# Mutating a minibinder against a MarR family regulator

Our target was a MarR family transcriptional regulator from Halobacteria: MYDTTDPRPPLPEWILECYTFLCEQEVDEDASSFSREQALDSLLEAQTLELEPEDVNHALTRLLERGYLYEVDDKLRVTTPSE

We started from this 94-residue minibinder: HPPLSPEEEAEVERDLLPLLEYIKDENRMFFRSLVRDYMRGEITEEQAKKLMVDLMVREARLYDPERYSEEIARRYARRQFRRFFEELKRELRQ

Folding the sequences together gives this model.
Amino acid sequence: MYDTTDPRPPLPEWILECYTFLCEQEVDEDASSFSREQALDSLLEAQTLELEPEDVNHALTRLLERGYLYEVDDKLRVTTPSE
Amino acid sequence: HPPLSPEEEAEVERDLLPLLEYIKDENRMFFRSLVRDYMRGEITEEQAKKLMVDLMVREARLYDPERYSEEIARRYARRQFRRFFEELKRELRQ
């Protein structure tokens, strides 16, 4: 096993809440992918998150960097826990 | 910075391969999601390869960006891709 300190800090809880929301949206709508604009609109409409557009773009970028989301053919897909 | 000697490359390989294994295990859900999409016909193997390799390169370089140049990290990540991809396909066929 690699025994060095992992340089990746944990994601802030509010960003992980964005991820959780997107996971739930994917299940509820039975959709495999969505546009970045659809993600932005959905997260901005989520009253429990109370985010501004700049916050949402930051969260999406961080989720993409850490592999919670991935982009294929200009569409986003959510990395889902297997089973 | 001058190219690494064959001995230096061997030392990098010795350390980088276990690191890539660790990165694969720490991002197991990401890798499994990509392989699943491929097996369902939603993305191509080349699309899955690009995403898996890009993540491996990005994360390996965080550990030592001078030692693991873009070229070196990508070379070894591409070599490991085939093994990881086939392993994950076997797991998902279960």

Picture the site in three parts. The target offered an N-terminal loop running from Tyr2 to Pro9, a central patch with Arg66, Gly67, Tyr70 and Arg77, and a tail from Thr79 to Glu83. The binder met them with its first two helices and the loop between. All structures and changes in binding here came from computation, with no measurements. Each step began from the best design so far, the baseline.

## Asp15Tyr

Asp15Tyr, in the binder's first helix, sharply decreased predicted affinity. The aspartate had only grazed target Tyr2, and the mutant could not be placed reliably on the target. So faint a contact did not explain the loss.

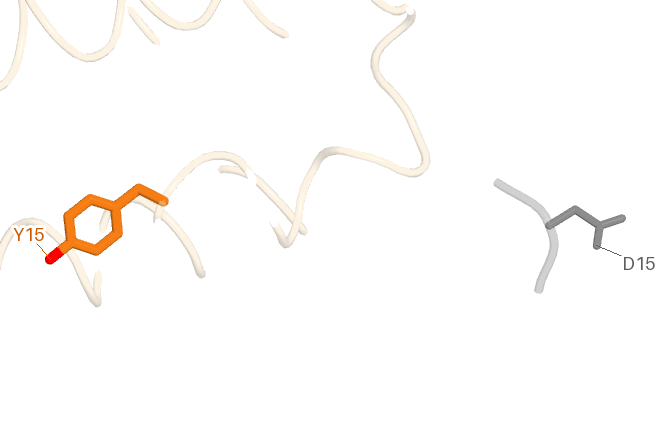
Asp15Tyr laid onto the earlier pose, with the old side chain gray and the new one orange; target residues, blue in close-ups, were too distant to draw. Throughout, dashed lines are the polar contacts of just the one model drawn; only those that persist from model to model count as bonds in the text.

## Tyr63His

In the second helix, Tyr63His scored below the baseline. The tyrosine had rested against target Tyr2, Thr4, Asp6 and Pro7, whereas histidine just brushed Pro7. Binder Tyr22 also lost its contacts with target Tyr2 and Asp6, and binder Glu26 its salt bridge to target Arg8. The hold on the N-terminal loop had probably loosened.

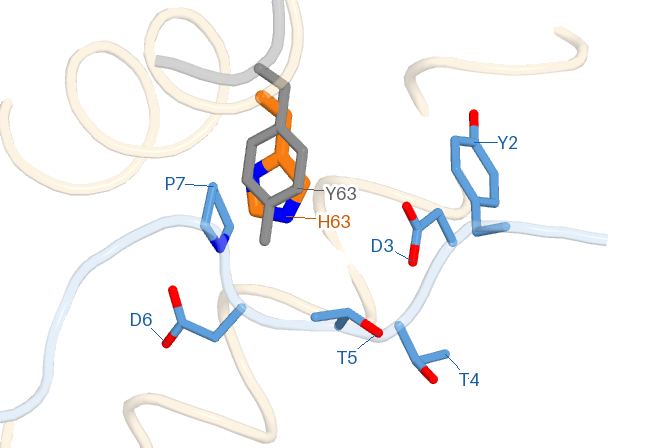
Tyr63His beside the target stretch from Tyr2 to Pro7.

## Ala48Val

With Ala48Val, also in the second helix, predicted affinity decreased steeply. The alanine had no consistent target contact, and the mutant had no dependable binding pose. Perhaps branched valine, a poorer helix former, disturbed the binder's own fold.

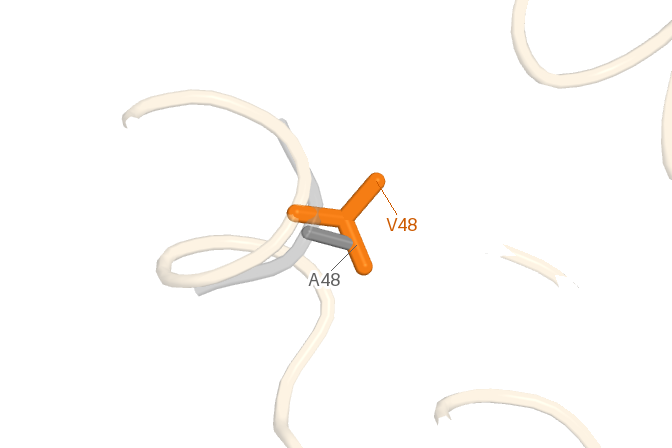
Ala48Val, with no target residue near enough to draw.

## Leu55Phe

Leu55Phe increased predicted affinity and became the baseline. From the second helix, leucine had scarcely reached target Gly67, but phenylalanine lay against Arg66. A broad ring can cover the hydrocarbon stretch of an arginine, which may explain the gain.

Nearby, binder Leu62 gained contact with target Arg8, while binder Tyr22 lost its hydrogen bond to target Asp6. Binder Glu26 lost both its salt bridge to Arg8 and its unfavorable closeness to Asp6.

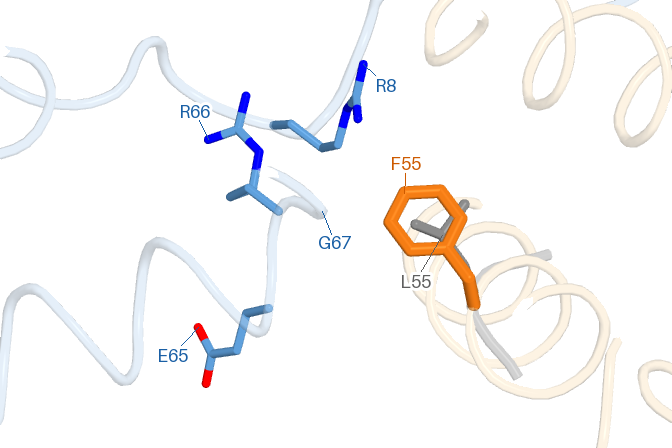
Leu55Phe with target Arg8, Glu65, Arg66 and Gly67.

## Glu42Gln

Glu42Gln, in the binder's connecting loop, left predicted affinity essentially unchanged and was not kept. A salt bridge to target Arg77 gave way to a hydrogen bond and packing with the same residue. Apparently a neutral polar partner served about as well as a charged one.

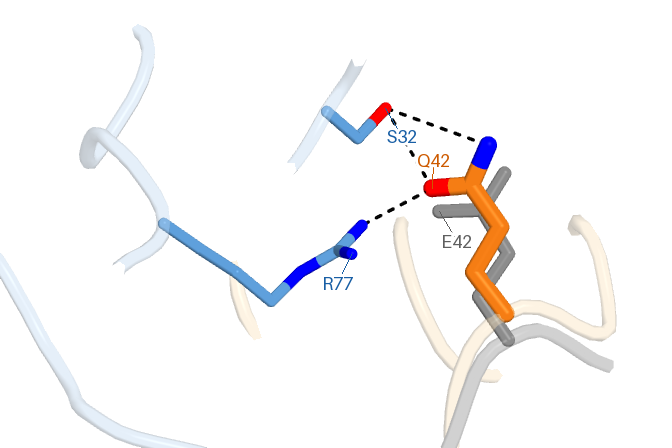
Glu42Gln near target Ser32 and Arg77.

## Tyr22Trp

The next step, Tyr22Trp in the first helix, scored below the baseline. Tyrosine had leaned on target Tyr2, and the larger ring met Thr4, Thr5 and Asp6 instead. Exchanging an aromatic partner for small polar ones may have been a poor trade.

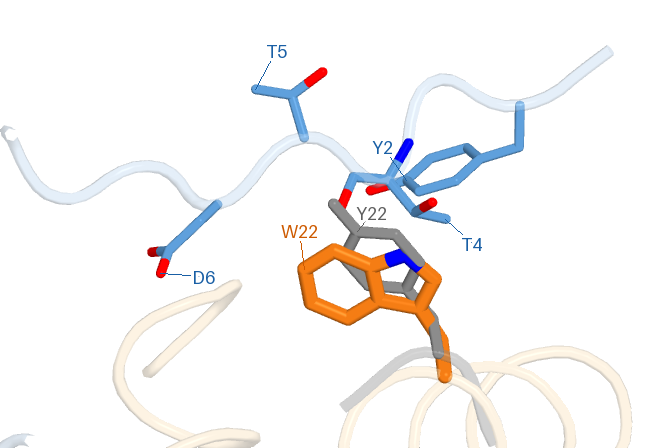
Tyr22Trp with target Tyr2, Thr4, Thr5 and Asp6.

## Met29Leu and Leu62Phe

Together, Met29Leu and Leu62Phe scored above the baseline, and both were carried forward. In the first helix, methionine had touched target Pro81, and leucine reached Ser82 too. In the second, phenylalanine took over leucine's contact with target Arg8, while neighboring binder Tyr63 shifted from target Pro7 to Thr5. A snugger fit at the tail or a ring beside arginine could each have helped, but neither mutation was tried alone.

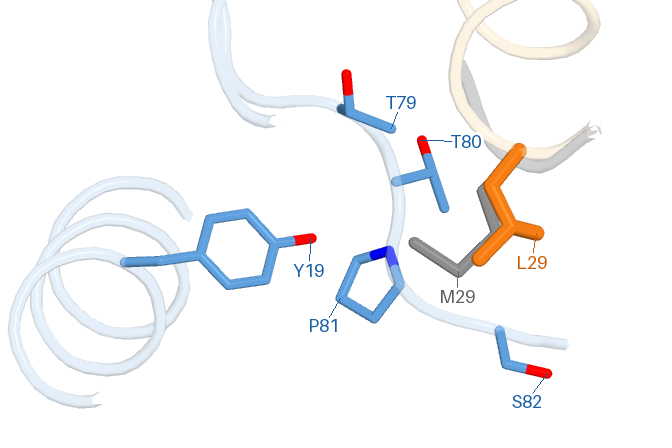
Met29Leu with target Tyr19 and Thr79 through Ser82.

## Leu34Lys

Predicted affinity decreased greatly with Leu34Lys. This first-helix leucine had sat against target Tyr70, and with lysine no convincing complex emerged. A charge was probably costly where a nonpolar side chain had covered the ring.

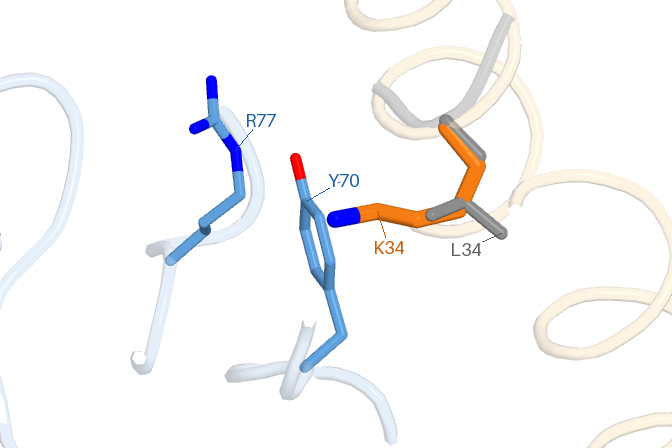
Leu34Lys laid onto the earlier pose, beside target Tyr70 and Arg77.

## Ser33Asn

One residue away, Ser33Asn increased predicted affinity and joined the baseline. Like serine, asparagine nestled against target Tyr70 and Thr79 and hydrogen-bonded to the backbone of Thr80. Elsewhere, binder Leu19 gained contact with target Tyr2, and binder Arg36 with target Glu83. The longer amide may have seated the helix better, though its unchanged partners left the reason uncertain.

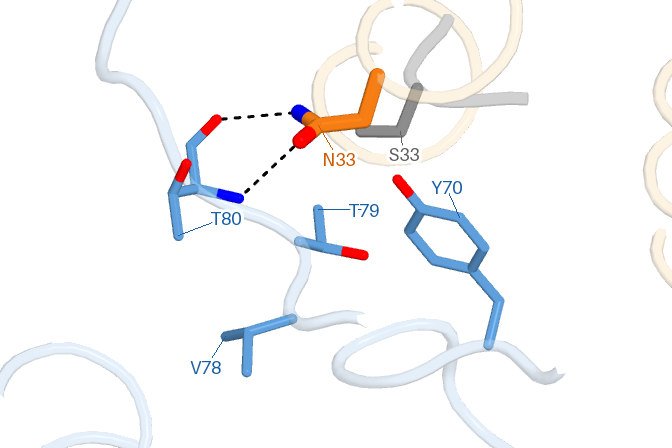
Ser33Asn among target Tyr70, Val78, Thr79 and Thr80.

## Leu29Phe and Phe30His

The first-helix pair Leu29Phe and Phe30His scored far below the baseline. Leucine had lain along target Thr79, Thr80 and Pro81, and phenylalanine had covered Gly67 and Tyr70. The mutant's placement was too uncertain to read contacts from. Crowding at the tail, added polarity at the central patch, or both could have been responsible.

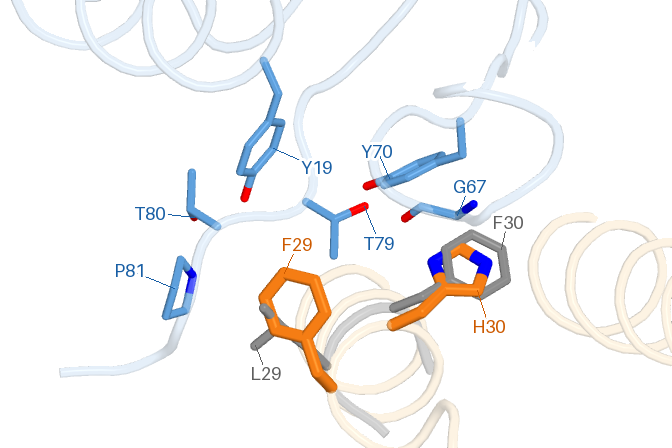
Leu29Phe and Phe30His with target Tyr19, Gly67, Tyr70 and Thr79 through Pro81.

## Phe62Lys

Phe62Lys brought a large decrease in predicted affinity. The ring had rested on target Arg8, but lysine only skimmed Pro7 and Arg8, and binder Asp37 stopped packing against target Tyr70. Placing a positive charge beside arginine likely added repulsion to the lost packing.

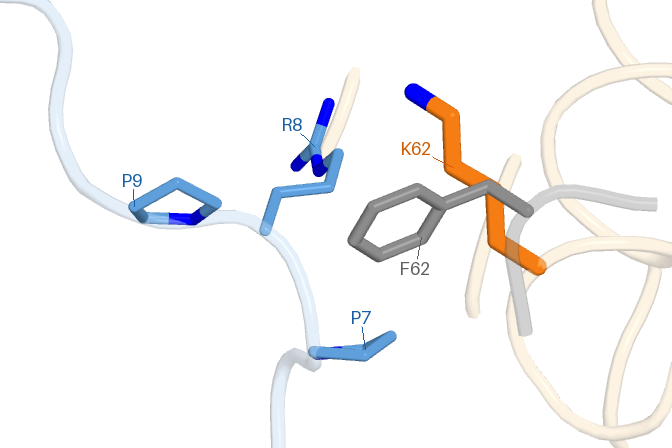
Phe62Lys facing target Pro7, Arg8 and Pro9.

## Leu19Pro

Back in the first helix, Leu19Pro decreased predicted affinity. Leucine had touched target Tyr2, while proline held no lasting contact. Binder Arg36, Arg58 and Glu59 also lost their packing against target Glu83, Glu65 and Arg8, respectively. Proline lacks the backbone hydrogen that a helix uses for bonding, so a distortion may have spread across the interface.

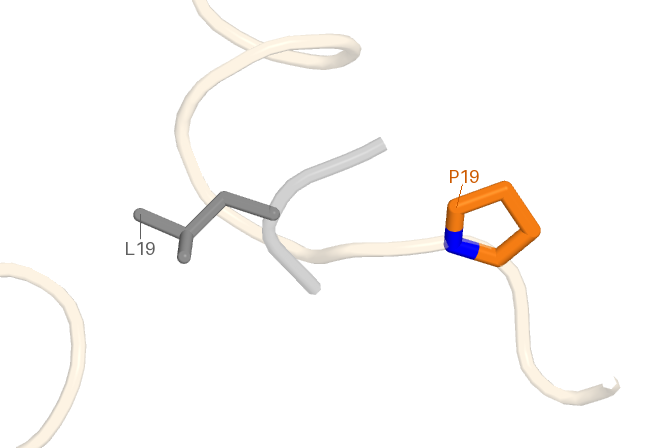
Leu19Pro, with the old binder laid onto the new pose and no target residue close enough to draw.

## Asp37Pro

Asp37Pro, later in that helix, scored far below the baseline. Aspartate had packed against and hydrogen-bonded to target Tyr70 while forming a salt bridge with Arg77. The mutant yielded no trustworthy pose. Proline could supply neither polar bond and may also have bent the helix, and this step could not separate those effects.

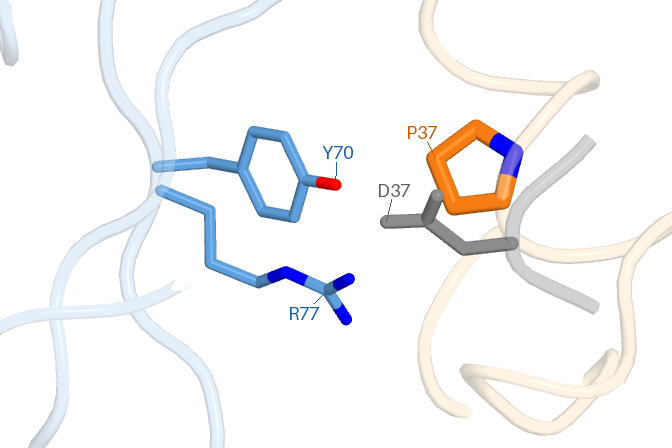
Asp37Pro with target Tyr70 and Arg77.

## Tyr63Gln

Tyr63Gln scored about level with the baseline, so tyrosine stayed. By now the ring lay against target Arg8. Glutamine instead contacted Thr5 and Asp6 and hydrogen-bonded to the Asp6 backbone, while binder Asn33 gained a hydrogen bond to target Thr80. Recall that histidine had decreased predicted affinity on an earlier baseline. Glutamine's new bonds may have compensated, or the intervening mutations may have made tyrosine less important.

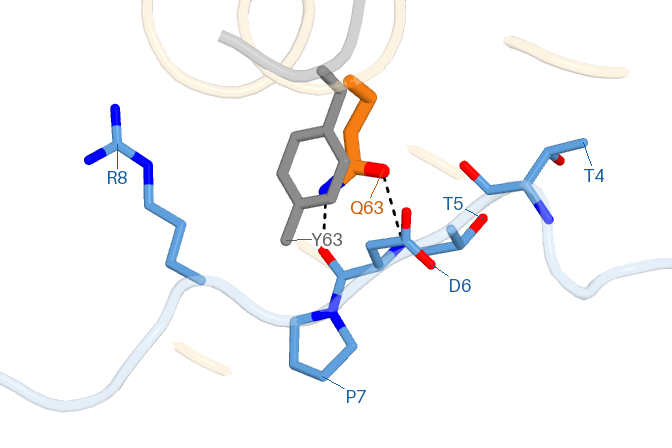
Tyr63Gln along target Thr4 through Arg8.

## Arg36Leu and Glu42Met

Combining Arg36Leu with Glu42Met sharply decreased predicted affinity. In the first helix, arginine had touched target Glu83, and leucine found no stable partner. In the loop, methionine still met target Arg77, but without the salt bridge. Binder Arg58 also lost its packing against target Glu65. Since glutamine had been tolerated at position 42, losing that charge alone seemed an unlikely explanation, but we could not assign the loss to either mutation.

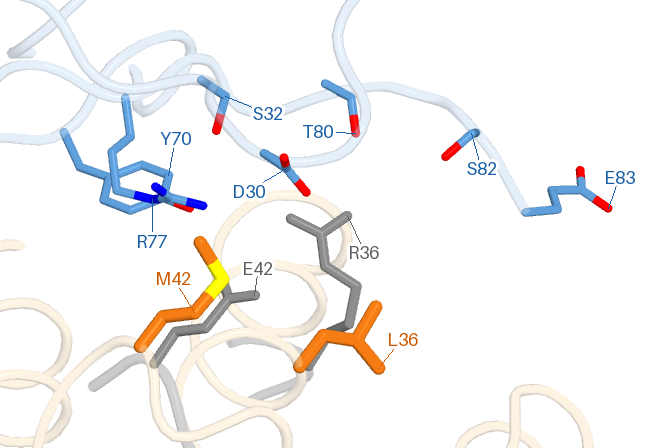
Arg36Leu and Glu42Met with nearby target residues, including Tyr70, Arg77 and Glu83.

## Gln47Arg

Gln47Arg, in the second helix, scored below the baseline. Glutamine had hydrogen-bonded to target Asp73. You might expect a salt bridge from arginine, yet it made no persistent contact. Length and geometry probably mattered more here than opposite charge.

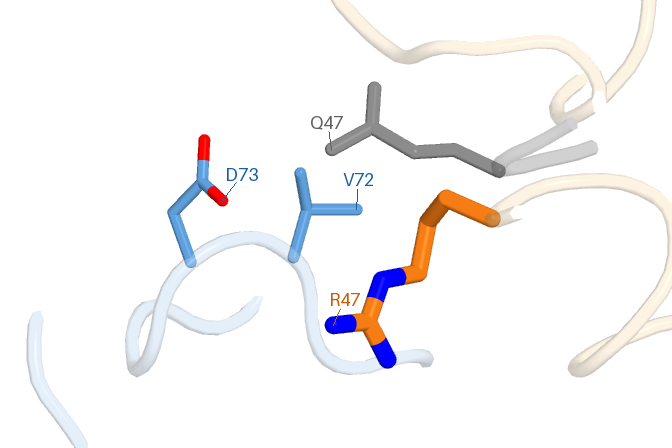
Gln47Arg near target Val72 and Asp73.

## Phe62Gly

With Phe62Gly, predicted affinity decreased. The ring's contact with target Arg8 vanished, and binder Glu59 lost its packing there too. Flexible glycine may also have weakened the helix. The loss was smaller than with lysine, consistent with a gap costing less than a like charge.

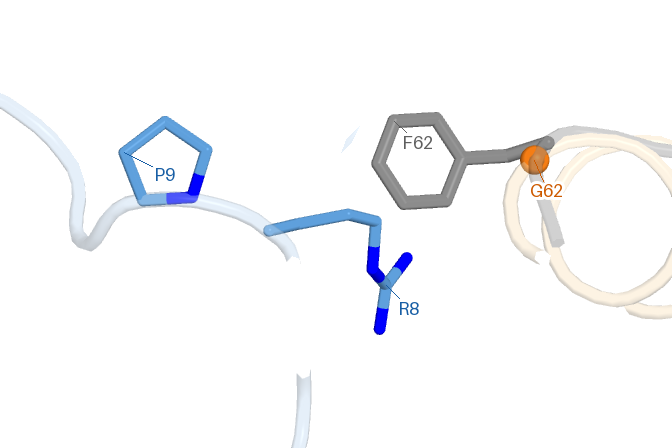
Phe62Gly beside target Arg8 and Pro9.

## Met29Leu, Ser33Asn, Leu55Phe and Leu62Phe together

The best design carried these four mutations and scored far above the start, with a confidently predicted interface: HPPLSPEEEAEVERDLLPLLEYIKDENRLFFRNLVRDYMRGEITEEQAKKLMVDFMVREARFYDPERYSEEIARRYARRQFRRFFEELKRELRQ

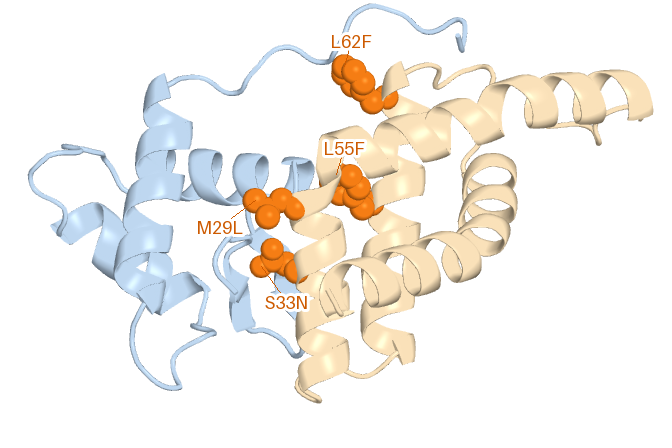
The whole final complex, with the target pale blue, the binder pale orange and the side chains that differ from the start as orange spheres.

So what did this target want? At its central patch, the predictions favored nonpolar cover for Tyr70 from binder Phe30 and Leu34, and a ring at binder position 55 against Arg66 and Gly67. Polar partners surrounded these: binder Asp37 for target Tyr70 and Arg77, glutamate or glutamine at 42 for Arg77, and glutamine at 47 for Asp73.

Along the target's tail, they favored binder Asn33 and Leu29, with Arg36 near target Glu83. At the N-terminal loop, they favored binder Leu19 against target Tyr2 and binder Phe62 against target Arg8, although Leu29 and Phe62 earned their gain only as a pair. Binder position 63 accepted tyrosine or glutamine.

The predictions argued against lysine beside target Tyr70 or Arg8, proline or glycine at the helical positions tried, and histidine at binder position 63. They also disfavored the larger side chains tried at binder positions 15, 22, 47 and 48, so extra bulk appeared useful only where a suitable target surface could receive it.